Client: The target is methylated-DNA--protein-cysteine methyltransferase, and the site mixes exposed hydrophobic side chains with acidic ones. How can a 64-residue minibinder cover the greasy parts while accommodating the charges beside them?

The target sequence is MIEYFDIDSPLGRIRLAAQNGELTGCYFEDQKYYPELTTLWRHNPDCTVLQEAARQLELYFAGQLQRFDLPLAPKGTAFQQEVWSALSDIESGRLSTYQQIANFLGRPRATRAVGAAVGRNPISVIIPCHRVIGGNGSLTGYAGGLNRKQALLELENALL

The starting binder is QRSSSEEYEARKARMELLKEAFQQGLLKGLRKMSPKELRDLMDKYVKEGSIKGFIEAVKKYHRR

Computed backbone of the complex, before any changes:
């Protein structure tokens, strides 16, 4: 059973999802790879981990939180999990390139596969896939749209 | 114990203030306030129901 509820944010509505007391999803409305609601999903506005995620997201959008402290359980392949773990090490206000992530994982030839895994991040904002850019400084892509990626980076003071 | 609906409505009101600051390009103004200053400011203008008042205050910080 996946528990969820929605919050408003400066960048649109966000759906938060959790399972077994751990955050499994954070999705902008109209983003790429938005999950279909099934009978396995239950609306639960009292879900403790989701309330805490909403609290931290409010502080984040206010510019008052730079590091999330939440139990995360993103679902994916072993390779996706490695990529998403590496993303979590990128600090607010800092950037990495897809090539730098590939190098860090010991997979310097896997830049396209890294890019695909970055784009499949199920926990937007909190797992900071928006902090990964192209080697030429291009924002390249973001499941939530480049306008949102730009806004997140400006909030974090990551753009010079 | 506060209901989840009350927490949702309170957060929604604060997020509407932040949304307007984002739309007007005032993110630097938000970052220039201390956490206490910003919480006090948002609480004031949520209570007053005045997004415009909040934005005018943020602009003061933004232009410093």
């Amino acid at each position: 059973m996946i528990e969820y509820f929605d919050i408003d944010s400066p960048l649109g509505r966000i759906r938060l999802a959790a399972q077994n007391g751990e955050l499994t999803g954070c999705y902008f409305e109209d983003q790429k790879y938005y999950p279909e609601l099934t009978t396995l999903w239950r609306h639960n506005p009292d879900c403790t981990v989701l309330q805490e995620a909403a609290r931290q997201l409010e502080l984040y959008f206010a510019g008052q939180l730079q590091r999330f402290d939440l139990p995360l359980a993103p679902k994916g392949t072993a390779f996706q999990q490695e990529v998403w773990s590496a993303l979590s090490d990128i600090e607010s206000g800092r950037l990495s390139t897809y090539q730098q992530i590939a190098n860090f994982l010991g997979r310097p030839r896997a830049t396209r596969a890294v890019g695909a895994a970055v784009g499949r991040n199920p926990i937007s904002v909190i797992i900071p896939c928006h902090r990964v850019i192209g080697g030429n400084g291009s924002l390249t892509g973001y499941a939530g749209g480049l306008n949102r990626k730009q806004a997140l980076l400006e909030l974090e003071n990551a753009l010079l | 114990q506060r209901s989840s609906s009350e927490e949702y409505e309170a957060r929604k009101a604060r997020m509407e203030l932040l949304k307007e600051a984002f739309q007007q390009g005032l993110l630097k103004g938000l970052r220039k306030m201390s956490p206490k200053e910003l919480r006090d400011l948002m609480d004031k203008y949520v209570k007053e129901g005045s997004i415009k008042g909040f934005i005018e205050a943020v602009k003061k910080y933004h232009r410093r």

Consultant: Each binder mutation probes that balance against the parent sequence, meaning the best design so far. All structures and outcomes here are computed predictions, not measurements.

Client: The first candidate is Arg11Phe. Binder Arg11, in helix 1, touches target Ala54 and forms a salt bridge with target Glu58. Is the mutation predicted to harm or help the complex?

Consultant: To harm it. Phenylalanine contacts target Ile7, Ala54 and Glu58, but probably cannot repay the lost salt bridge. Binder Ser4 and Lys12 also lose contacts.

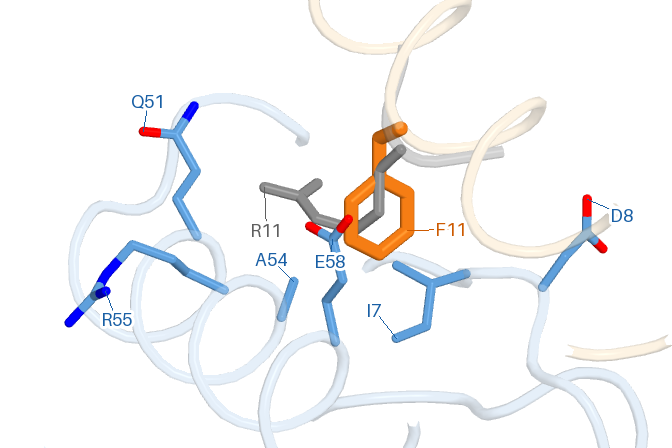
Arg11Phe beside target Ile7, Ala54 and Glu58, with the old side chain gray, the new one orange and target residues blue. The close-ups each come from a single predicted structure, whose polar contacts are dashed; a bond that most other predictions lack is treated as absent in the text.

Client: Binder Lys19 rests against target Pro10. Would swapping the parent sequence for Lys19Glu improve our hit?

Consultant: No, it is a predicted setback. Glutamate still touches that proline, so the contacts don't explain it. Added negative charge may be unwelcome at an acidic site.

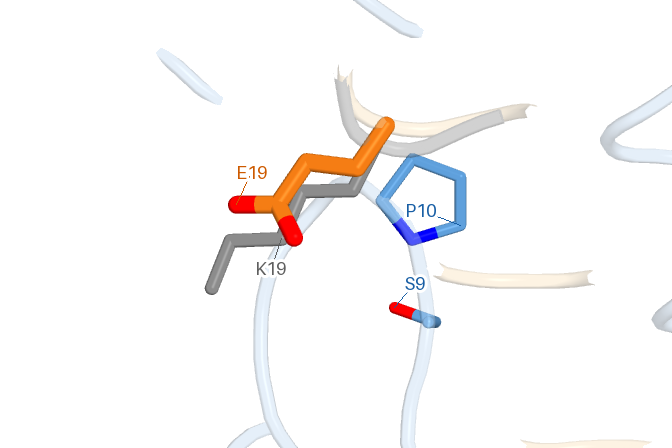
Lys19Glu beside target Ser9 and Pro10.

Client: Binder Arg14 also has a salt bridge with target Glu58. Does Arg14His bind less well than the parent sequence?

Consultant: Yes, less well, as modelled. Histidine hydrogen-bonds to that glutamate, but the salt bridges from binder positions 11 and 14 both disappear. A mostly neutral ring is probably a poorer partner for the carboxylate.

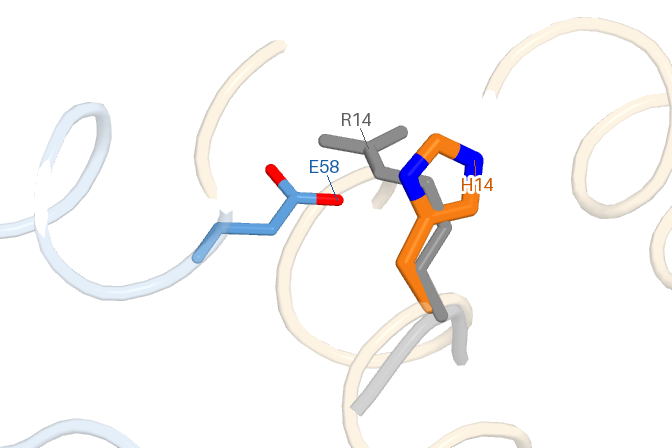
Arg14His beside target Glu58.

Client: Leu30Met and Arg31Phe come together in helix 2. The leucine only grazes target Phe61, Ala62 and Gln64, and the arginine brushes target Glu154, Leu155 and Asn157. Is this candidate predicted to be the better binder?

Consultant: No, far worse. The binder cannot be placed reliably, so there are no new contacts to interpret, and neither mutation can be blamed alone.

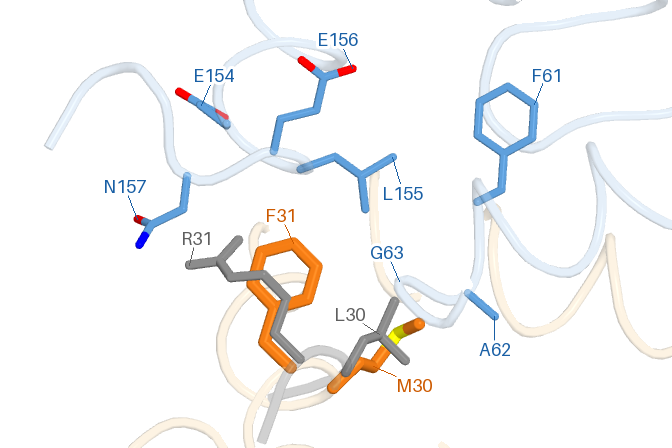
Leu30Met and Arg31Phe near target Phe61, Ala62, Glu154, Leu155 and Asn157.

Client: In helix 3, binder Pro35 touches target Gln64, while binder Arg39 has no consistent partner. Do Pro35Ala and Arg39Tyr together make the association less stable?

Consultant: No, it is predicted to become more stable, and both enter the parent sequence. Binder Ala35 keeps the glutamine contact and adds a backbone hydrogen bond to it. Binder Tyr39 lies against target Glu58 and Leu59, hydrogen-bonding to the glutamate. A ring bearing a hydroxyl plausibly suits this mixed surface, though the two contributions cannot be separated.

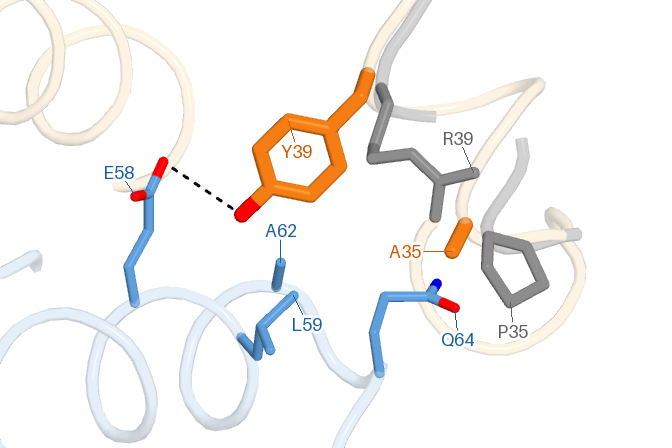
Pro35Ala and Arg39Tyr near target Glu58, Leu59 and Gln64.

Client: In this parent sequence, binder Arg11 touches target Ala54 and Glu58 without a salt bridge. Is Arg11Phe harmful or helpful here?

Consultant: Helpful, by prediction, and it is carried forward. The ring again reaches target Ile7, Ala54 and Glu58. Binder Leu18 gains contact with target Phe61, and binder Phe22 with target Ala151. The likely difference is that the extra hydrophobic packing no longer costs a salt bridge, so a mutation's value can depend on its background.

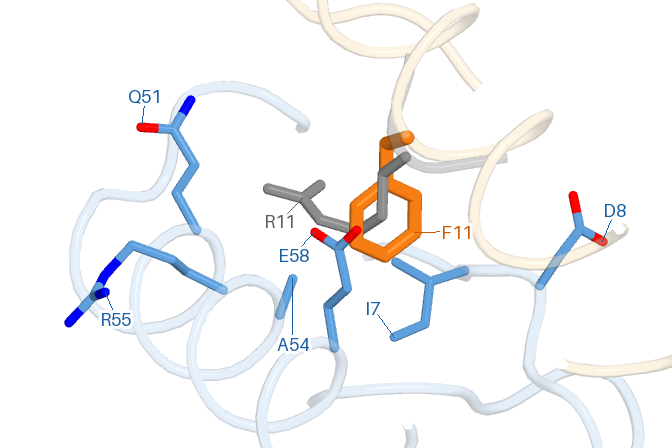
Arg11Phe near target Ile7, Ala54 and Glu58.

Client: Binder Met15 spans target Asp8, Ser9, Pro10 and Glu58. Would moving to Met15Ser improve our hit?

Consultant: No, the prediction is a setback. Serine touches target Asp8 and hydrogen-bonds to the backbone of target Ser9, but seems too short to fill the space. Binder Leu18, Phe22 and Arg31 lose contacts too.

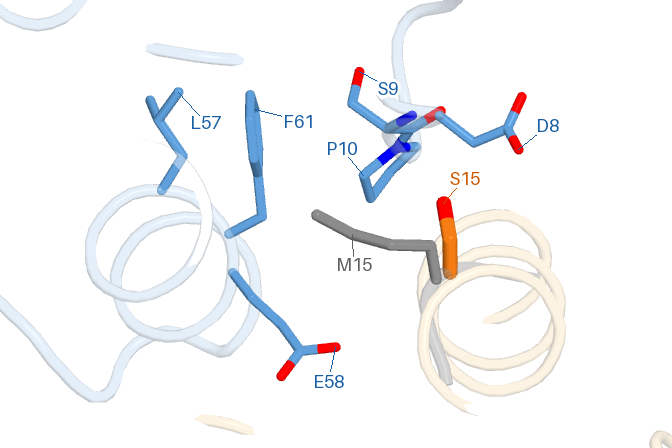
Met15Ser near target Asp8, Ser9, Pro10 and Glu58.

Client: The backbone of binder Leu30 now hydrogen-bonds to target Gln64. Does Leu30Phe bind less well than the parent sequence?

Consultant: Yes, predicted binding is weaker. The hydrogen bond survives and the ring meets target Ala62, but binder Phe22 loses target Ala151. The added bulk may disturb neighbouring packing.

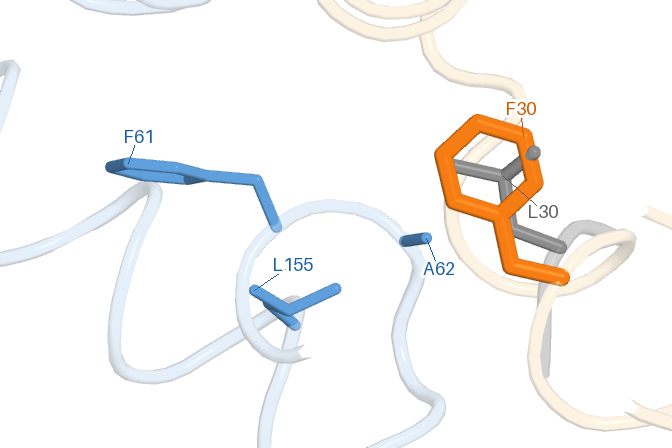
Leu30Phe near target Phe61, Ala62 and Leu155.

Client: Binder Phe22 sits among target Pro10, Leu11, Phe61, Ala151 and Leu155, and binder Ala35 meets target Gln64. Is Phe22Leu with Ala35Glu predicted to be the better binder?

Consultant: No, comparable, so the parent sequence stays. Leucine retains only target Pro10 and Leu155. Glutamate leaves the glutamine, touches target Leu59 and forms a salt bridge with target Arg55, while binder Tyr8 gains contacts. These gains may offset the thinner hydrophobic packing.

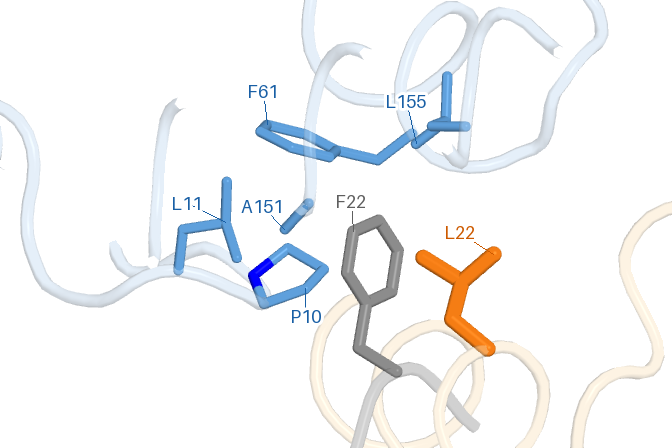
Phe22Leu among target Pro10, Leu11, Phe61, Ala151 and Leu155.

Client: Back at binder Met15, which reaches from target Asp8, Ser9 and Pro10 across to Glu58, does Met15Ala make the association less stable?

Consultant: Yes, it is expected to be less stable. Alanine keeps only target Asp8 and Ser9, and the losses elsewhere match those with serine. Small residues fall short whether polar or not, which suggests that reach matters.

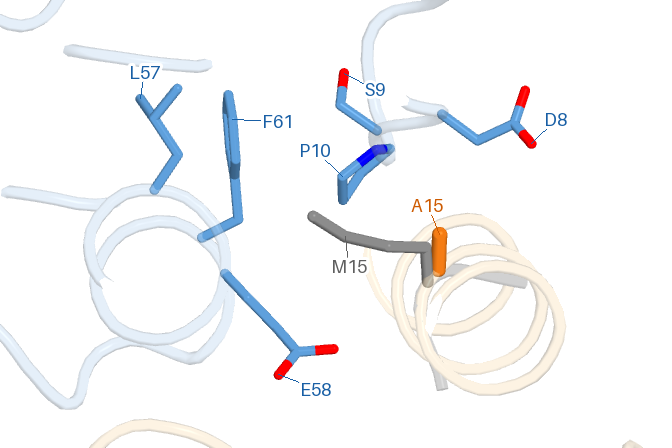
Met15Ala near target Asp8, Ser9, Pro10 and Glu58.

Client: Binder Phe11 covers target Ile7, Ala54 and Glu58. Is Phe11Met harmful or helpful?

Consultant: Harmful, in the prediction. Methionine misses target Ile7, and binder Met15, Leu18 and Phe22 each lose some packing. Hydrophobicity alone seems insufficient, and the broad ring probably bridges the target's strand and helix better.

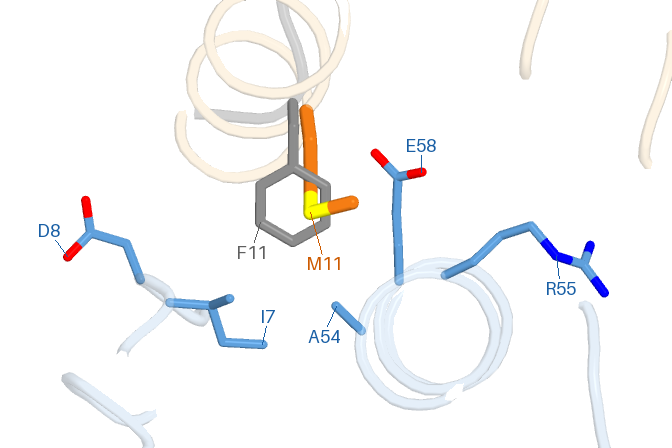
Phe11Met beside target Ile7, Ala54 and Glu58.

Client: Phe11Asn with Met15Leu replaces both that ring and the methionine lying along target Asp8, Ser9, Pro10 and Glu58. Would this candidate improve our hit?

Consultant: No, it is a large predicted setback. The binder shifts, leaving asparagine on target Ala54 alone and leucine on target Ile7 and Glu58. Binder Leu18 and Phe22 also lose contacts, suggesting that helix 1 sits less snugly, though the damage cannot be assigned to either mutation.

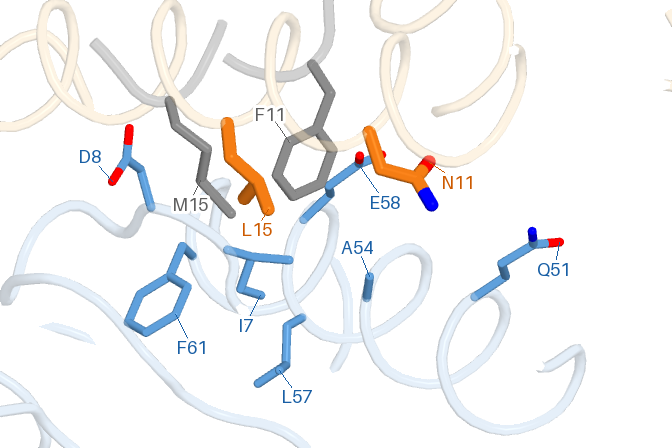
Phe11Asn and Met15Leu near target Ile7, Ala54 and Glu58.

Client: Met15Phe alone replaces the same methionine between the target's Pro10 loop and Glu58. Does it bind less well than the parent sequence?

Consultant: No, about as well, as computed, and it is not carried forward. The ring adds target Ile7 and Leu57, but the binder shifts. Binder Tyr8 gains contacts while binder Phe11 and Leu18 lose some, so the changes may cancel.

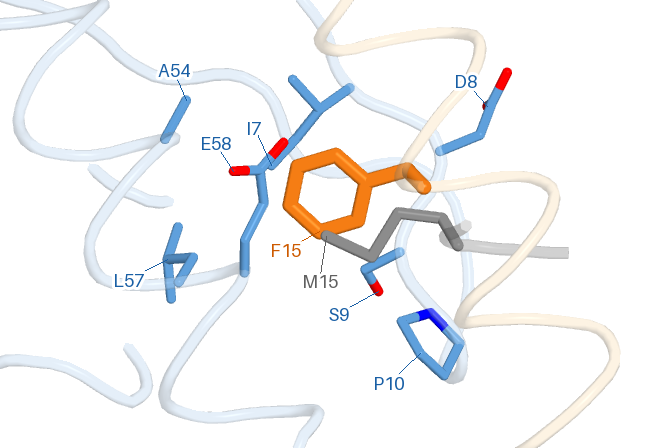
Met15Phe near target Ile7, Pro10, Leu57 and Glu58.

Client: Binder Leu27, in helix 2, touches target Glu154 and Leu155. Is Leu27Phe predicted to be the better binder?

Consultant: Yes, predicted better, and it becomes the parent sequence. The ring keeps both contacts and takes over target Ala151 from binder Phe22, probably covering that target helix more fully. Binder Tyr8 also gains contacts with target Ile7 and Asp8, which may contribute.

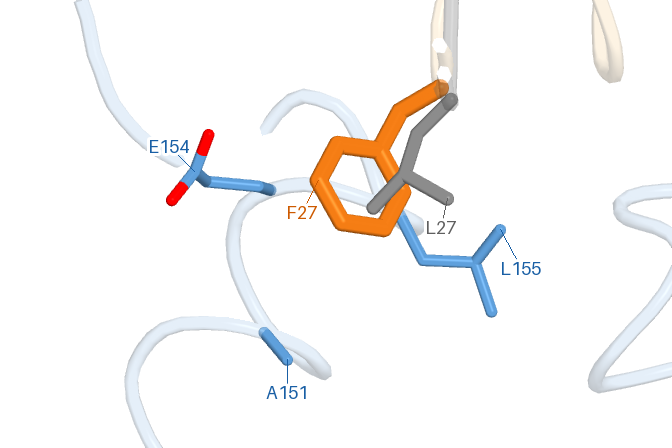
Leu27Phe beside target Ala151, Glu154 and Leu155.

Client: Binder Tyr8 now touches target Ile7 and hydrogen-bonds to the backbone and side chain of target Asp8. Binder Leu30 keeps its backbone bond to target Gln64. Do Tyr8Gln and Leu30Phe together make the association less stable?

Consultant: Yes, far less stable in the prediction. Glutamine finds no lasting partner, phenylalanine only skims the target, and binder Lys12 and Arg31 lose contacts. Removing the tyrosine plausibly matters, but Leu30Phe is unfavourable alone in an earlier background, so both may contribute.

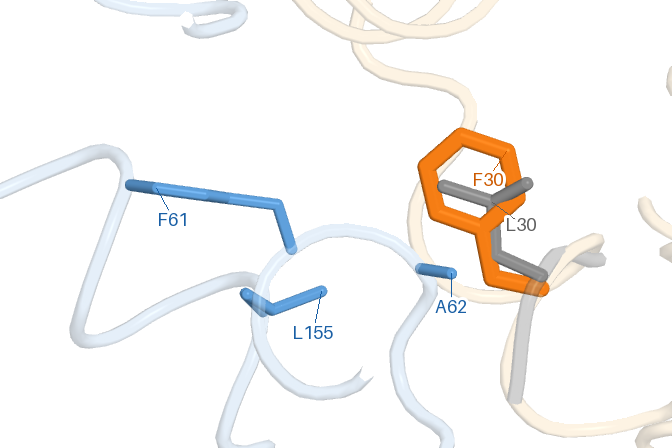
Leu30Phe beside target Phe61, Ala62 and Leu155.

Client: Binder Ala35 touches target Gln64 and hydrogen-bonds to it through its own backbone. Would switching to Ala35Gly improve our hit?

Consultant: No, it is a predicted lateral change, and alanine stays. Glycine loses the packing but keeps the hydrogen bond, suggesting that the methyl group adds little.

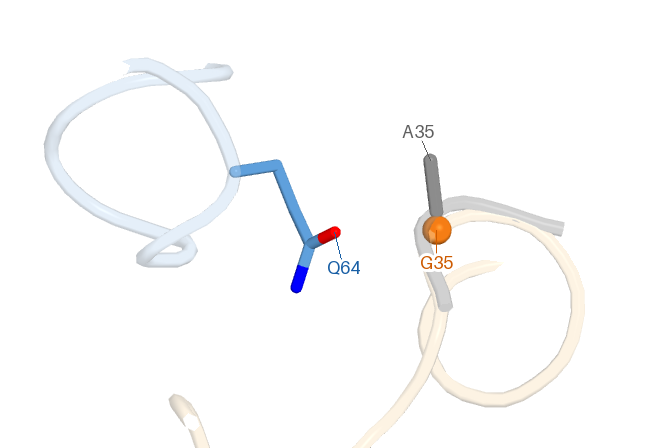
Ala35Gly beside target Gln64.

Client: Which design is best overall?

Consultant: The one carrying Arg11Phe, Leu27Phe, Pro35Ala and Arg39Tyr. It is predicted to bind far better than the start, with a confidently modelled interface.

Its sequence is QRSSSEEYEAFKARMELLKEAFQQGLFKGLRKMSAKELYDLMDKYVKEGSIKGFIEAVKKYHRR

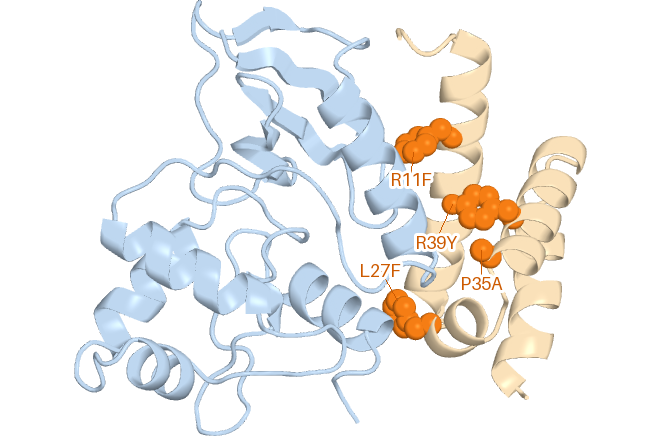
The final complex, with the target pale blue, the binder pale orange and side chains that differ from the start as orange spheres.

Client: What does this target want from a binder?

Consultant: The predictions favor broad hydrophobic coverage with polar partners for the acids. In binder helix 1, that means phenylalanine at 11 once no salt bridge is at stake, methionine or phenylalanine at 15, and Leu18 and Phe22 over target Pro10 and Phe61. Binder Phe27 extends the cover across target Ala151 and Leu155.

The favored design pairs target Glu58 with binder Arg14 and Tyr39, and target Asp8 with binder Tyr8, although neither tyrosine's effect is isolated. Target Gln64 is held largely by binder backbone, and alanine or glycine serves at 35. In the binder, the predictions argue against small residues at 15, methionine at 11, histidine at 14, glutamate at 19 and phenylalanine at 30.